Minibinder design against the copper chaperone PCu(A)C

The starting design was a 90-residue minibinder that set its three strands and first helix against PCu(A)C, a copper chaperone from Thermaceae. All structures and binding outcomes here were computed, and none was measured.

Target sequence: MRAIATMFFLALGLGWSQQHQGHGHGGHGGAPSRGPLTPIQLRLIEGWIRQVPSSLRDTTVYLTVRNPLGRDLRLVGASSPVAEMVMLMEDYRETRSGQTIQGMREVKSFLLPKNGQLVLQPGGKHLMLMGLKRPLKEGERLPIRLIFEGEQEAALELKVERR

Starting binder sequence: MIKLLNKKDKEEIPDNVIDVIKDILEGKYKLGGIQFPKDKGEIGSIIPKEEEENVKVYVFIKKEGEDLPSAKITLTLNKETNEIEEVKPN

Modelled complex:
Amino acid sequence: MRAIATMFFLALGLGWSQQHQGHGHGGHGGAPSRGPLTPIQLRLIEGWIRQVPSSLRDTTVYLTVRNPLGRDLRLVGASSPVAEMVMLMEDYRETRSGQTIQGMREVKSFLLPKNGQLVLQPGGKHLMLMGLKRPLKEGERLPIRLIFEGEQEAALELKVERR
Amino acid sequence: MIKLLNKKDKEEIPDNVIDVIKDILEGKYKLGGIQFPKDKGEIGSIIPKEEEENVKVYVFIKKEGEDLPSAKITLTLNKETNEIEEVKPN
């Protein structure tokens, strides 16, 4: 137990969350998955990153994307250079012992059907950016990379909004 | 009254963690002499996340009447015993 639990690191600025190079560790058979993912193009219908008070280092991302490809896609992850981690989230309600539990849970994937849409909106599904490396300003545009099963990625740019 | 957010196919938030969250919301929990949170609040969301060696529970807290969380508490649990090994703000 420690008295200084209010520290949030920190690291600002020195600039690289990019770490390594696999050079110190290479040679283990399983190649690191640092190789490039195969880019795919989706159609962004709308999306934004919610601005939160600077006392928080986590926020939500909402978006709607259309899959113009002729195959189903399964979103299994996401990333952004402004956050340490991104979680896929789904709202959840359940009654336990006569009490309603309202909440959200991390899920492993979202289906994006062929010729269909994936809708992440308030009250439903969303991405959560965890560990923001700095406060976000309303109006700035930030990259969000969607990672799909089969080593595929789509690069998006979303605006920080106060909504 | 405390509303628990998020339950999967089995209970993922142990009772001892729920008790600590209640103490936090009532301003009764202390870590290192510092009380968390300093003012009463409401749970915005509770997010359990299993990791290789432990379980993290992220507790987002909002002020009464507000829609956005203003604070986060992270609990680190022992994966086998569910004992709380660390509680840190933000």

Binder I47, K49, Y58 and F60 lay across a methionine-rich face of the target, made up of M85, M87, M89, M128 and M130, while binder S45 rested on target M104. Binder K7, K49 and K72 formed salt bridges with target E94, E106 and D58, respectively. Binder L5 packed against target Q102 and G103, binder L68 met target R50, and binder S70 made a backbone hydrogen bond to target S55. Each variant was built on the incumbent, the best design up to that point.

With F60→Y and A71→Q, the binder was predicted to bind better, and this variant became the incumbent. On the second strand, Y60 kept the phenylalanine's packing against target D58 and M128 and added a hydrogen bond to D58. A hydroxyl plausibly suits a ring lying beside a carboxylate. Position 71, on the third strand, only grazed target L56 before and after. The pose also moved, and the two changes were not tested apart.

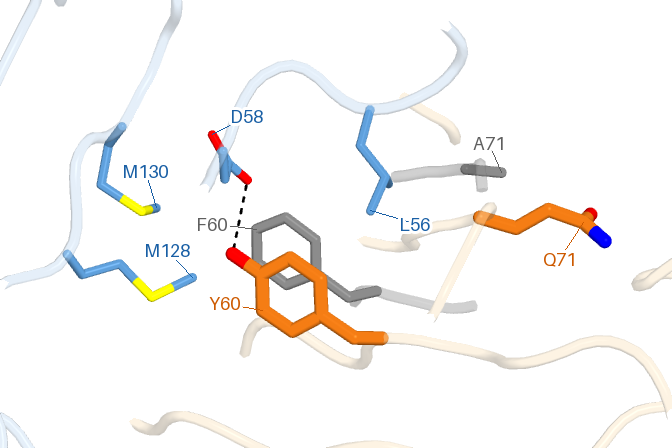
F60→Y and A71→Q near target L56, D58, M128 and M130, with old side chains in gray, new ones in orange and target residues in blue. In every panel, a dashed line is a polar contact in that particular model; only those that persist from model to model count as bonds in the text.

D15→A and Y58→H gave a poorer predicted binder and were dropped. Alanine in the second helix could not keep the salt bridge to target R96, whereas H58 on the second strand still packed on target M130. The pose shifted, and binder I46 lost its backbone pairing with target M104. Either the missing charge or the smaller, more polar ring could have been responsible.

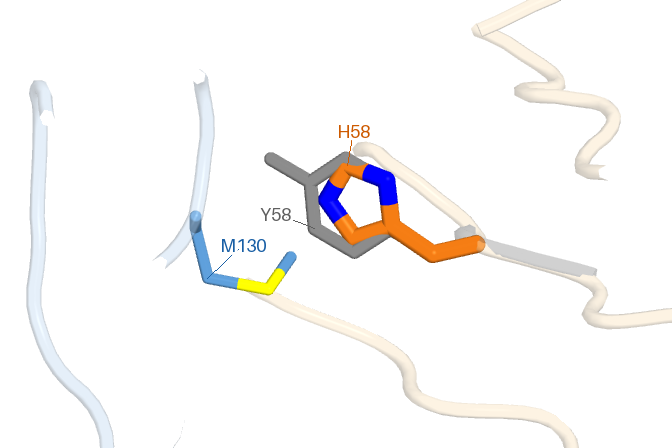
Y58→H beside target M130, with the old binder laid onto the new pose.

The modelled interface deteriorated with K3→Y and P69→I, so the incumbent stayed. Position 3, in the first helix, had no stable target contact in either form. I69 packed on target L56, which the loop proline had only brushed, but the binder moved and its L68 came away from target R50 and P53. The proline may have held this loop in a useful shape.

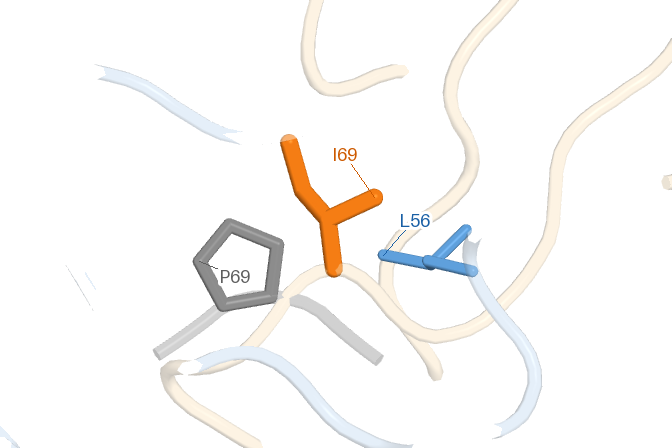
P69→I beside target L56.

E11→S and I47→L improved the modelled interface, and both were carried forward. On the first strand, L47 retained target M89 and M104, gave up M128 and reached M87 and R105, while binder Y60 gained packing on target M104. Leucine branches farther from the backbone than isoleucine and may fit these flexible methionines better. S11, in a loop, lightly touched target R96 where glutamate had made no lasting contact, so its share is unclear.

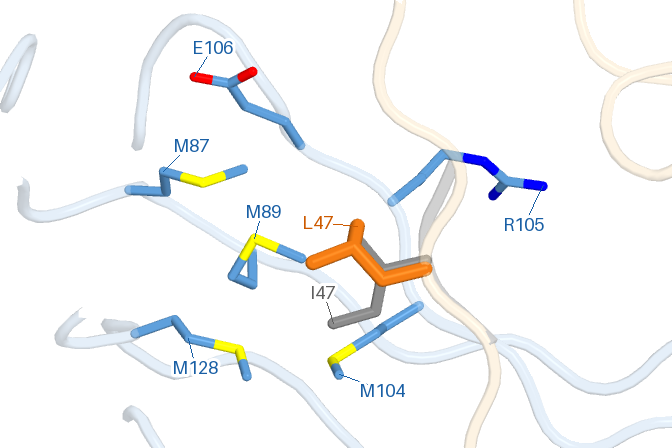
I47→L among target M87, M89, M104, R105, E106 and M128.

The variant carrying K49→S and K72→R was predicted to bind far worse and was discarded. No reliable pose emerged. In the incumbent, binder K49 had packed on target M87 and paired with E106, and binder K72 on the third strand had paired with target D58. Serine lacks lysine's reach and charge, and arginine keeps the charge in a different shape, but their effects could not be separated.

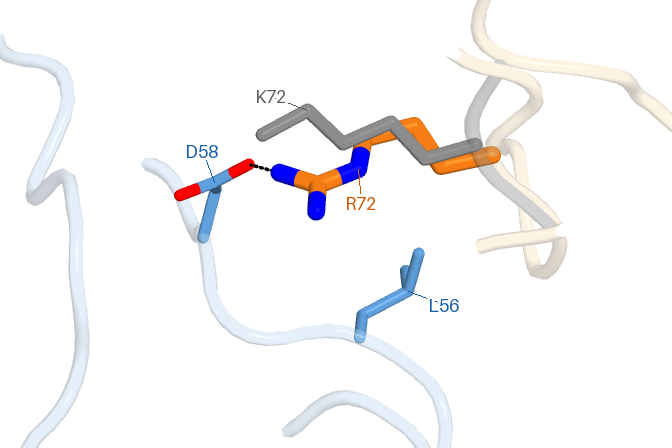
K72→R near target L56 and D58.

D15→Q with S70→P made a much poorer predicted binder, and neither was kept. Q15 traded the salt bridge with target R96 for glancing contact with R96, S97 and Q99. P70 preserved the backbone hydrogen bond to target S55, though proline often strains a strand. This second setback on neutralizing D15 suggested that its charge matters, although another change accompanied it each time.

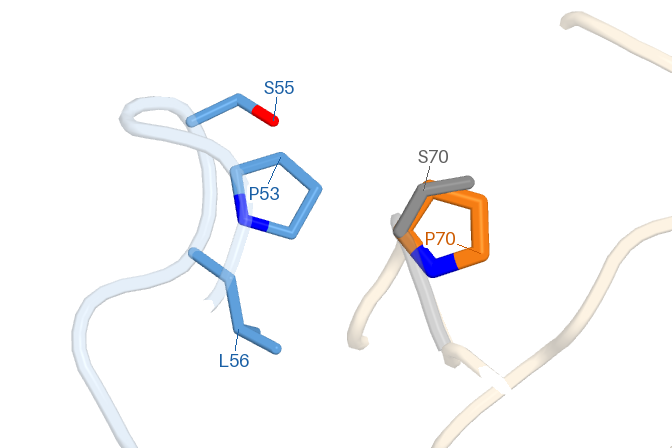
S70→P near target P53, S55 and L56.

After P14→V and L68→D, predicted binding was worse, leaving the incumbent in place. V14 lost the loop proline's faint contact with target R96. D68 still packed against target R50 but formed no salt bridge with it. The pose shifted, bringing binder I46, P48 and E50 onto F8, L12 and W16 near the target's N-terminus, and breaking the links from binder E12 and I13 to target R105 and R96. The new contacts evidently did not compensate.

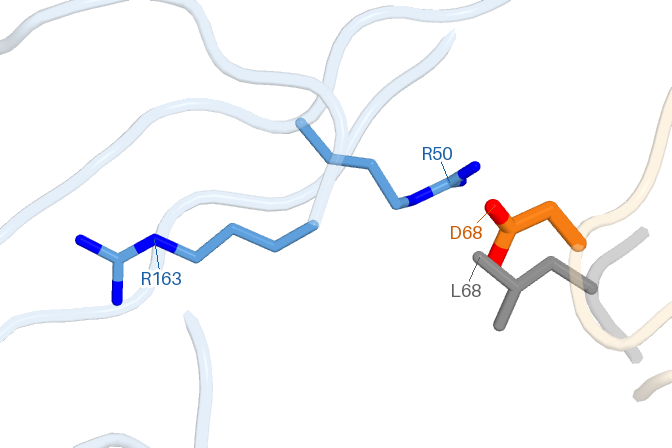
L68→D near target R50 and R163, with the old binder laid onto the new pose.

L68→V and S70→K yielded a better predicted binder, which took over as incumbent. V68 packed on target V52 as well as R50, binder P69 settled against target V52 and L56, and binder D67 gained a backbone hydrogen bond to target R50. K70 gave up the hydrogen bond to target S55 and only skimmed that loop. The salt bridges to target R105 and E106 also disappeared, as did the packing of binder Y58 on target M130. Closer seating of the binder's loop may have outweighed those losses.

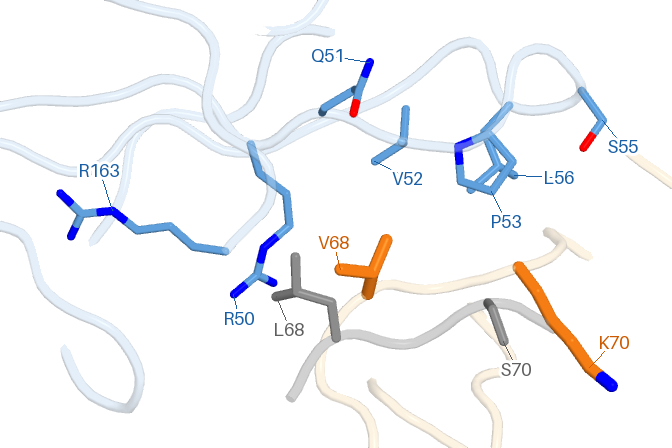
L68→V and S70→K near target R50, Q51, V52, P53, S55, L56 and R163.

With D67→W and K72→Y, the modelled interface deteriorated sharply, and the pair was rejected. The variant could not be placed on the target with confidence. Tyrosine could not reproduce the salt bridge from binder K72 to target D58, and the bulky tryptophan may have disturbed the loop where binder D67 had bonded to target R50.

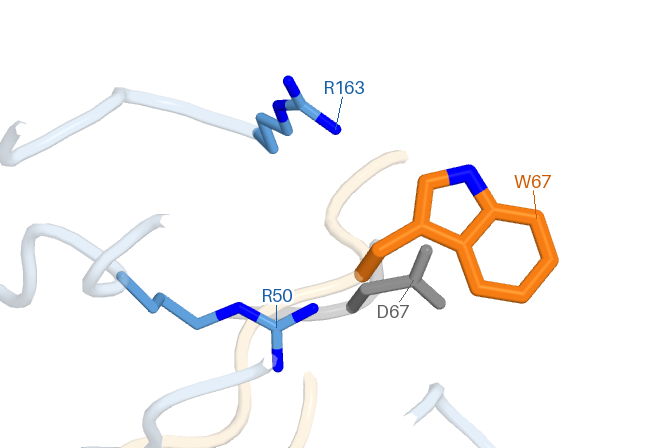
D67→W near target R50 and R163, with the variant laid onto the earlier design's pose.

Q71→L and K72→I were likewise set aside, the variant being predicted to bind far worse and having no dependable pose. Binder Q71 had hardly engaged target L56, so removing the positive charge opposite target D58 seemed the likelier cause. The earlier arginine variant hinted that charge alone might not suffice there.

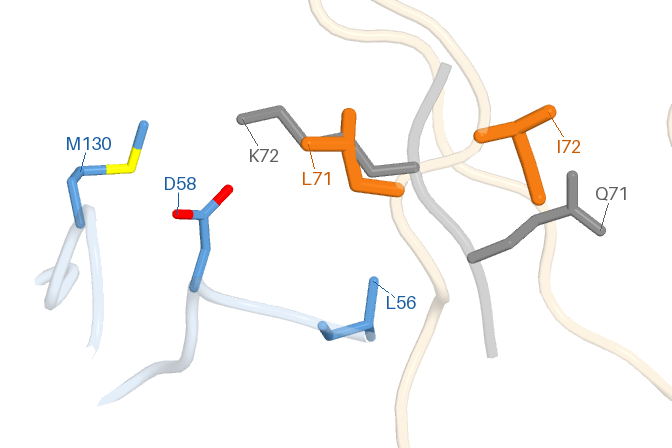
Q71→L and K72→I near target L56, D58 and M130, with the variant laid onto the earlier design's pose.

E50→Q and V68→L left predicted binding about the same, and the incumbent was retained. Position 50, on the first strand, stayed without a steady contact. The restored leucine added target P53 to R50 and V52. Binder E12 and K70 gained bonds to target R105 and S55, while binder D67 and P69 lost hold of target R50 and V52. Either aliphatic residue seemed acceptable at 68, so valine alone may not explain the earlier gain.

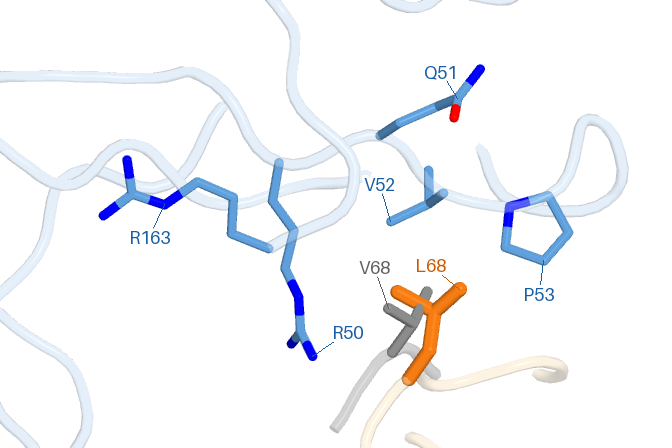
V68→L near target R50, Q51, V52, P53 and R163.

Combining L47→G with E50→M produced a far poorer predicted binder, which was not pursued. No trustworthy pose was found. Glycine removed the side chain that had packed on target M89 and M104, and it also tends to destabilize strands. Since binder E50 had made no stable contact, the loss of leucine was the more probable cause.

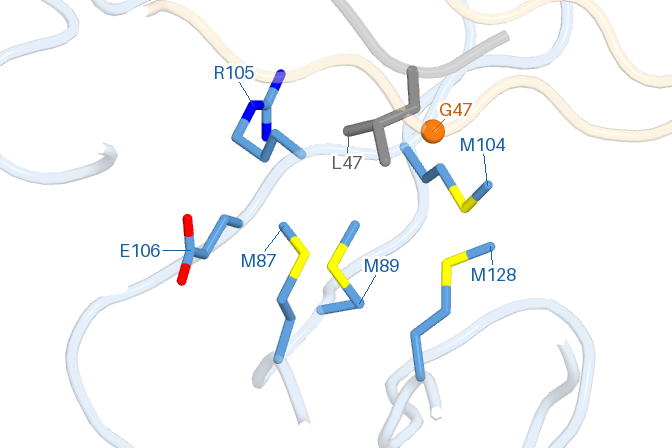
L47→G near target M87, M89, M104, R105, E106 and M128, with the variant laid onto the earlier design's pose.

The variant with P14→K and N54→K was predicted to bind better and replaced the incumbent. K14 merely brushed target R96, as proline had, and position 54 on the second strand had no steady contact either way, so their own contacts did not explain the result. Nearby, binder E12 gained a hydrogen bond to target Y92 and a salt bridge to R105, and binder I13 packed on target Y92, though binder D67 and P69 lost contacts. Lysine may have let the loop settle differently, something the earlier valine variant had not achieved.

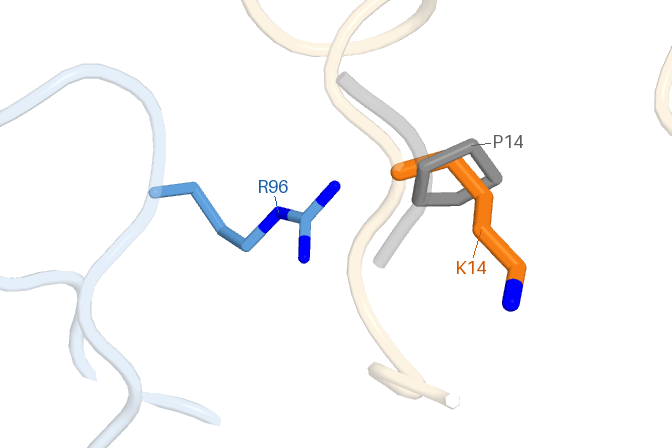
P14→K beside target R96.

Y60→H and V68→E caused a steep decline in the modelled interface and were not adopted. The pose became uncertain. Binder Y60 had hydrogen-bonded to target D58 while packing on M104 and M128, a combination the shorter histidine may be unable to manage. Glutamate at 68 also put a charge where valine had packed on target V52.

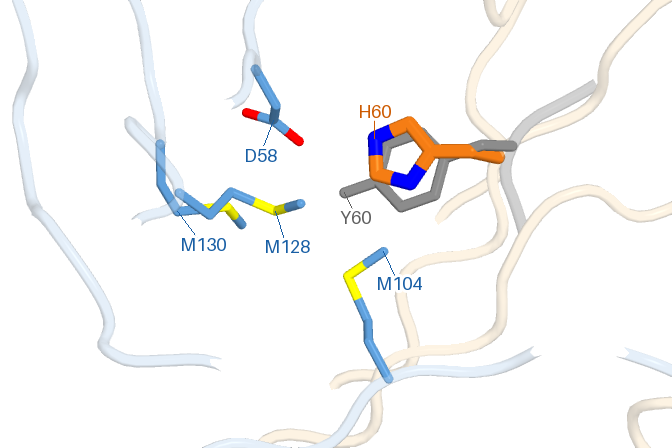
Y60→H near target D58, M104, M128 and M130.

With I13→M and S45→E, the design was predicted to bind much worse, so the incumbent stood. Binder I13 had packed on target Y92, E94 and I101 and made backbone hydrogen bonds to E94 and R96, whereas M13 held no stable contact. On the first strand, E45 kept target M104 but lost Q102 and came close to target D91, probably repelling it. The pose moved, and binder S11 and E12 lost their polar contacts too.

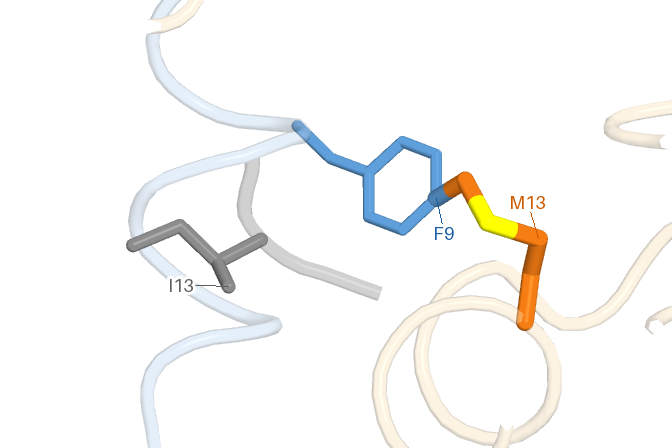
I13→M near target F9, with the old binder laid onto the new pose.

P48→E and N90→F made a poorer predicted binder and were left behind. Proline on the first strand had lightly touched target Y92 and M104, and E48 touched only M104. The C-terminal F90 lost a faint contact with target S55. In a shifted pose, binder K49 regained its salt bridge to target E106, but binder E12, I13 and K22 lost contacts with target Y92, I101 and Q99. The harm therefore seemed indirect.

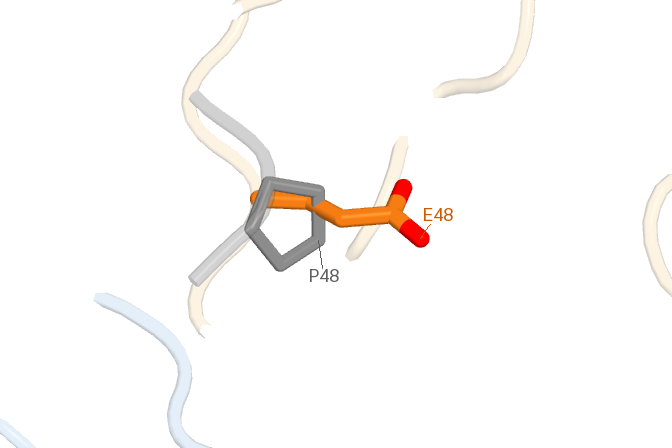
P48→E with the old binder laid onto the new pose, with no target residue close enough to be drawn.

The modelled interface deteriorated greatly with K14→E and Q71→V, and both were discarded. E14 made no steady contact despite the opposite charge of target R96, and V71 grazed target L56 as glutamine had. The binder shifted, and its S11 and E12 lost their bonds to target E94, Y92 and R105. The slight contacts at the changed positions did not account for so large a drop.

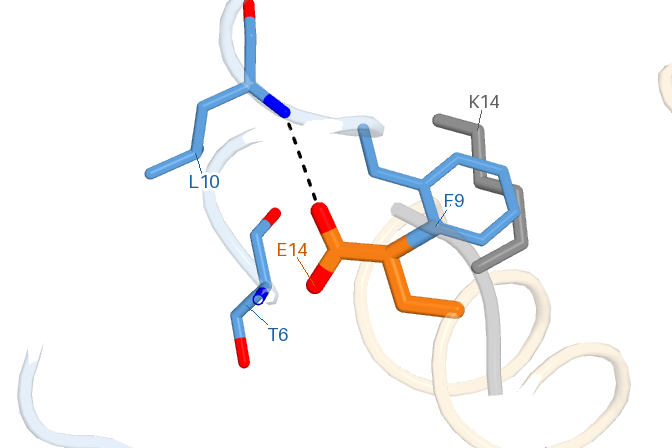
K14→E near target T6, F9 and L10, with the old binder laid onto the new pose.

The best design overall carried E11→S, P14→K, I47→L, N54→K, F60→Y, L68→V, S70→K and A71→Q. It had a confidently modelled interface and was predicted to bind far better than the start.

Final binder sequence: MIKLLNKKDKSEIKDNVIDVIKDILEGKYKLGGIQFPKDKGEIGSILPKEEEEKVKVYVYIKKEGEDVPKQKITLTLNKETNEIEEVKPN

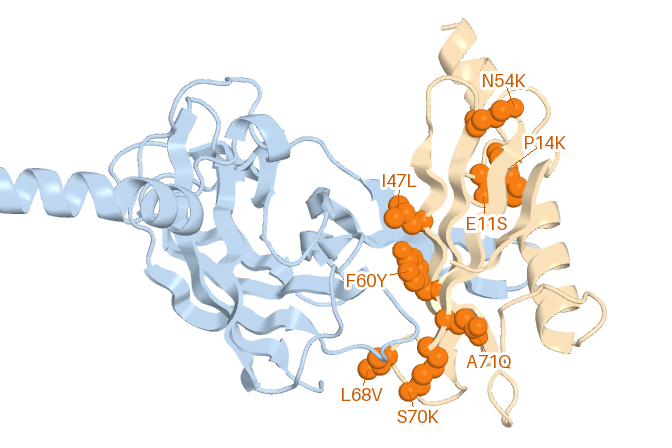
The final complex, with the target in pale blue, the binder in pale orange and the side chains that differ from the start as orange spheres.

Because the changes came in pairs, preferences at single positions remain inferences. The predictions favored nonpolar cover for the target's methionines, with binder L47 on M89 and M104, Y58 on M130 and the long side chain of K49 on M87. Target D58 was best served by binder tyrosine at 60 and lysine at 72. Along the target strands from Y92 to R105, the predictions favored an isoleucine at binder 13, acids at 12 and 15 facing target R105 and R96, a small neutral residue at 45, and backbone pairing through 46. Against target V52 and L56, they favored valine or leucine at binder 68, followed by proline.

The predictions argued against replacing binder K72, neutralizing D15, stripping the side chain from 47, putting histidine at 58 or 60 or proline at 70, and placing acids at 14, 45, 48 or 68. New contacts that came with a shifted pose were usually a poor trade for established ones.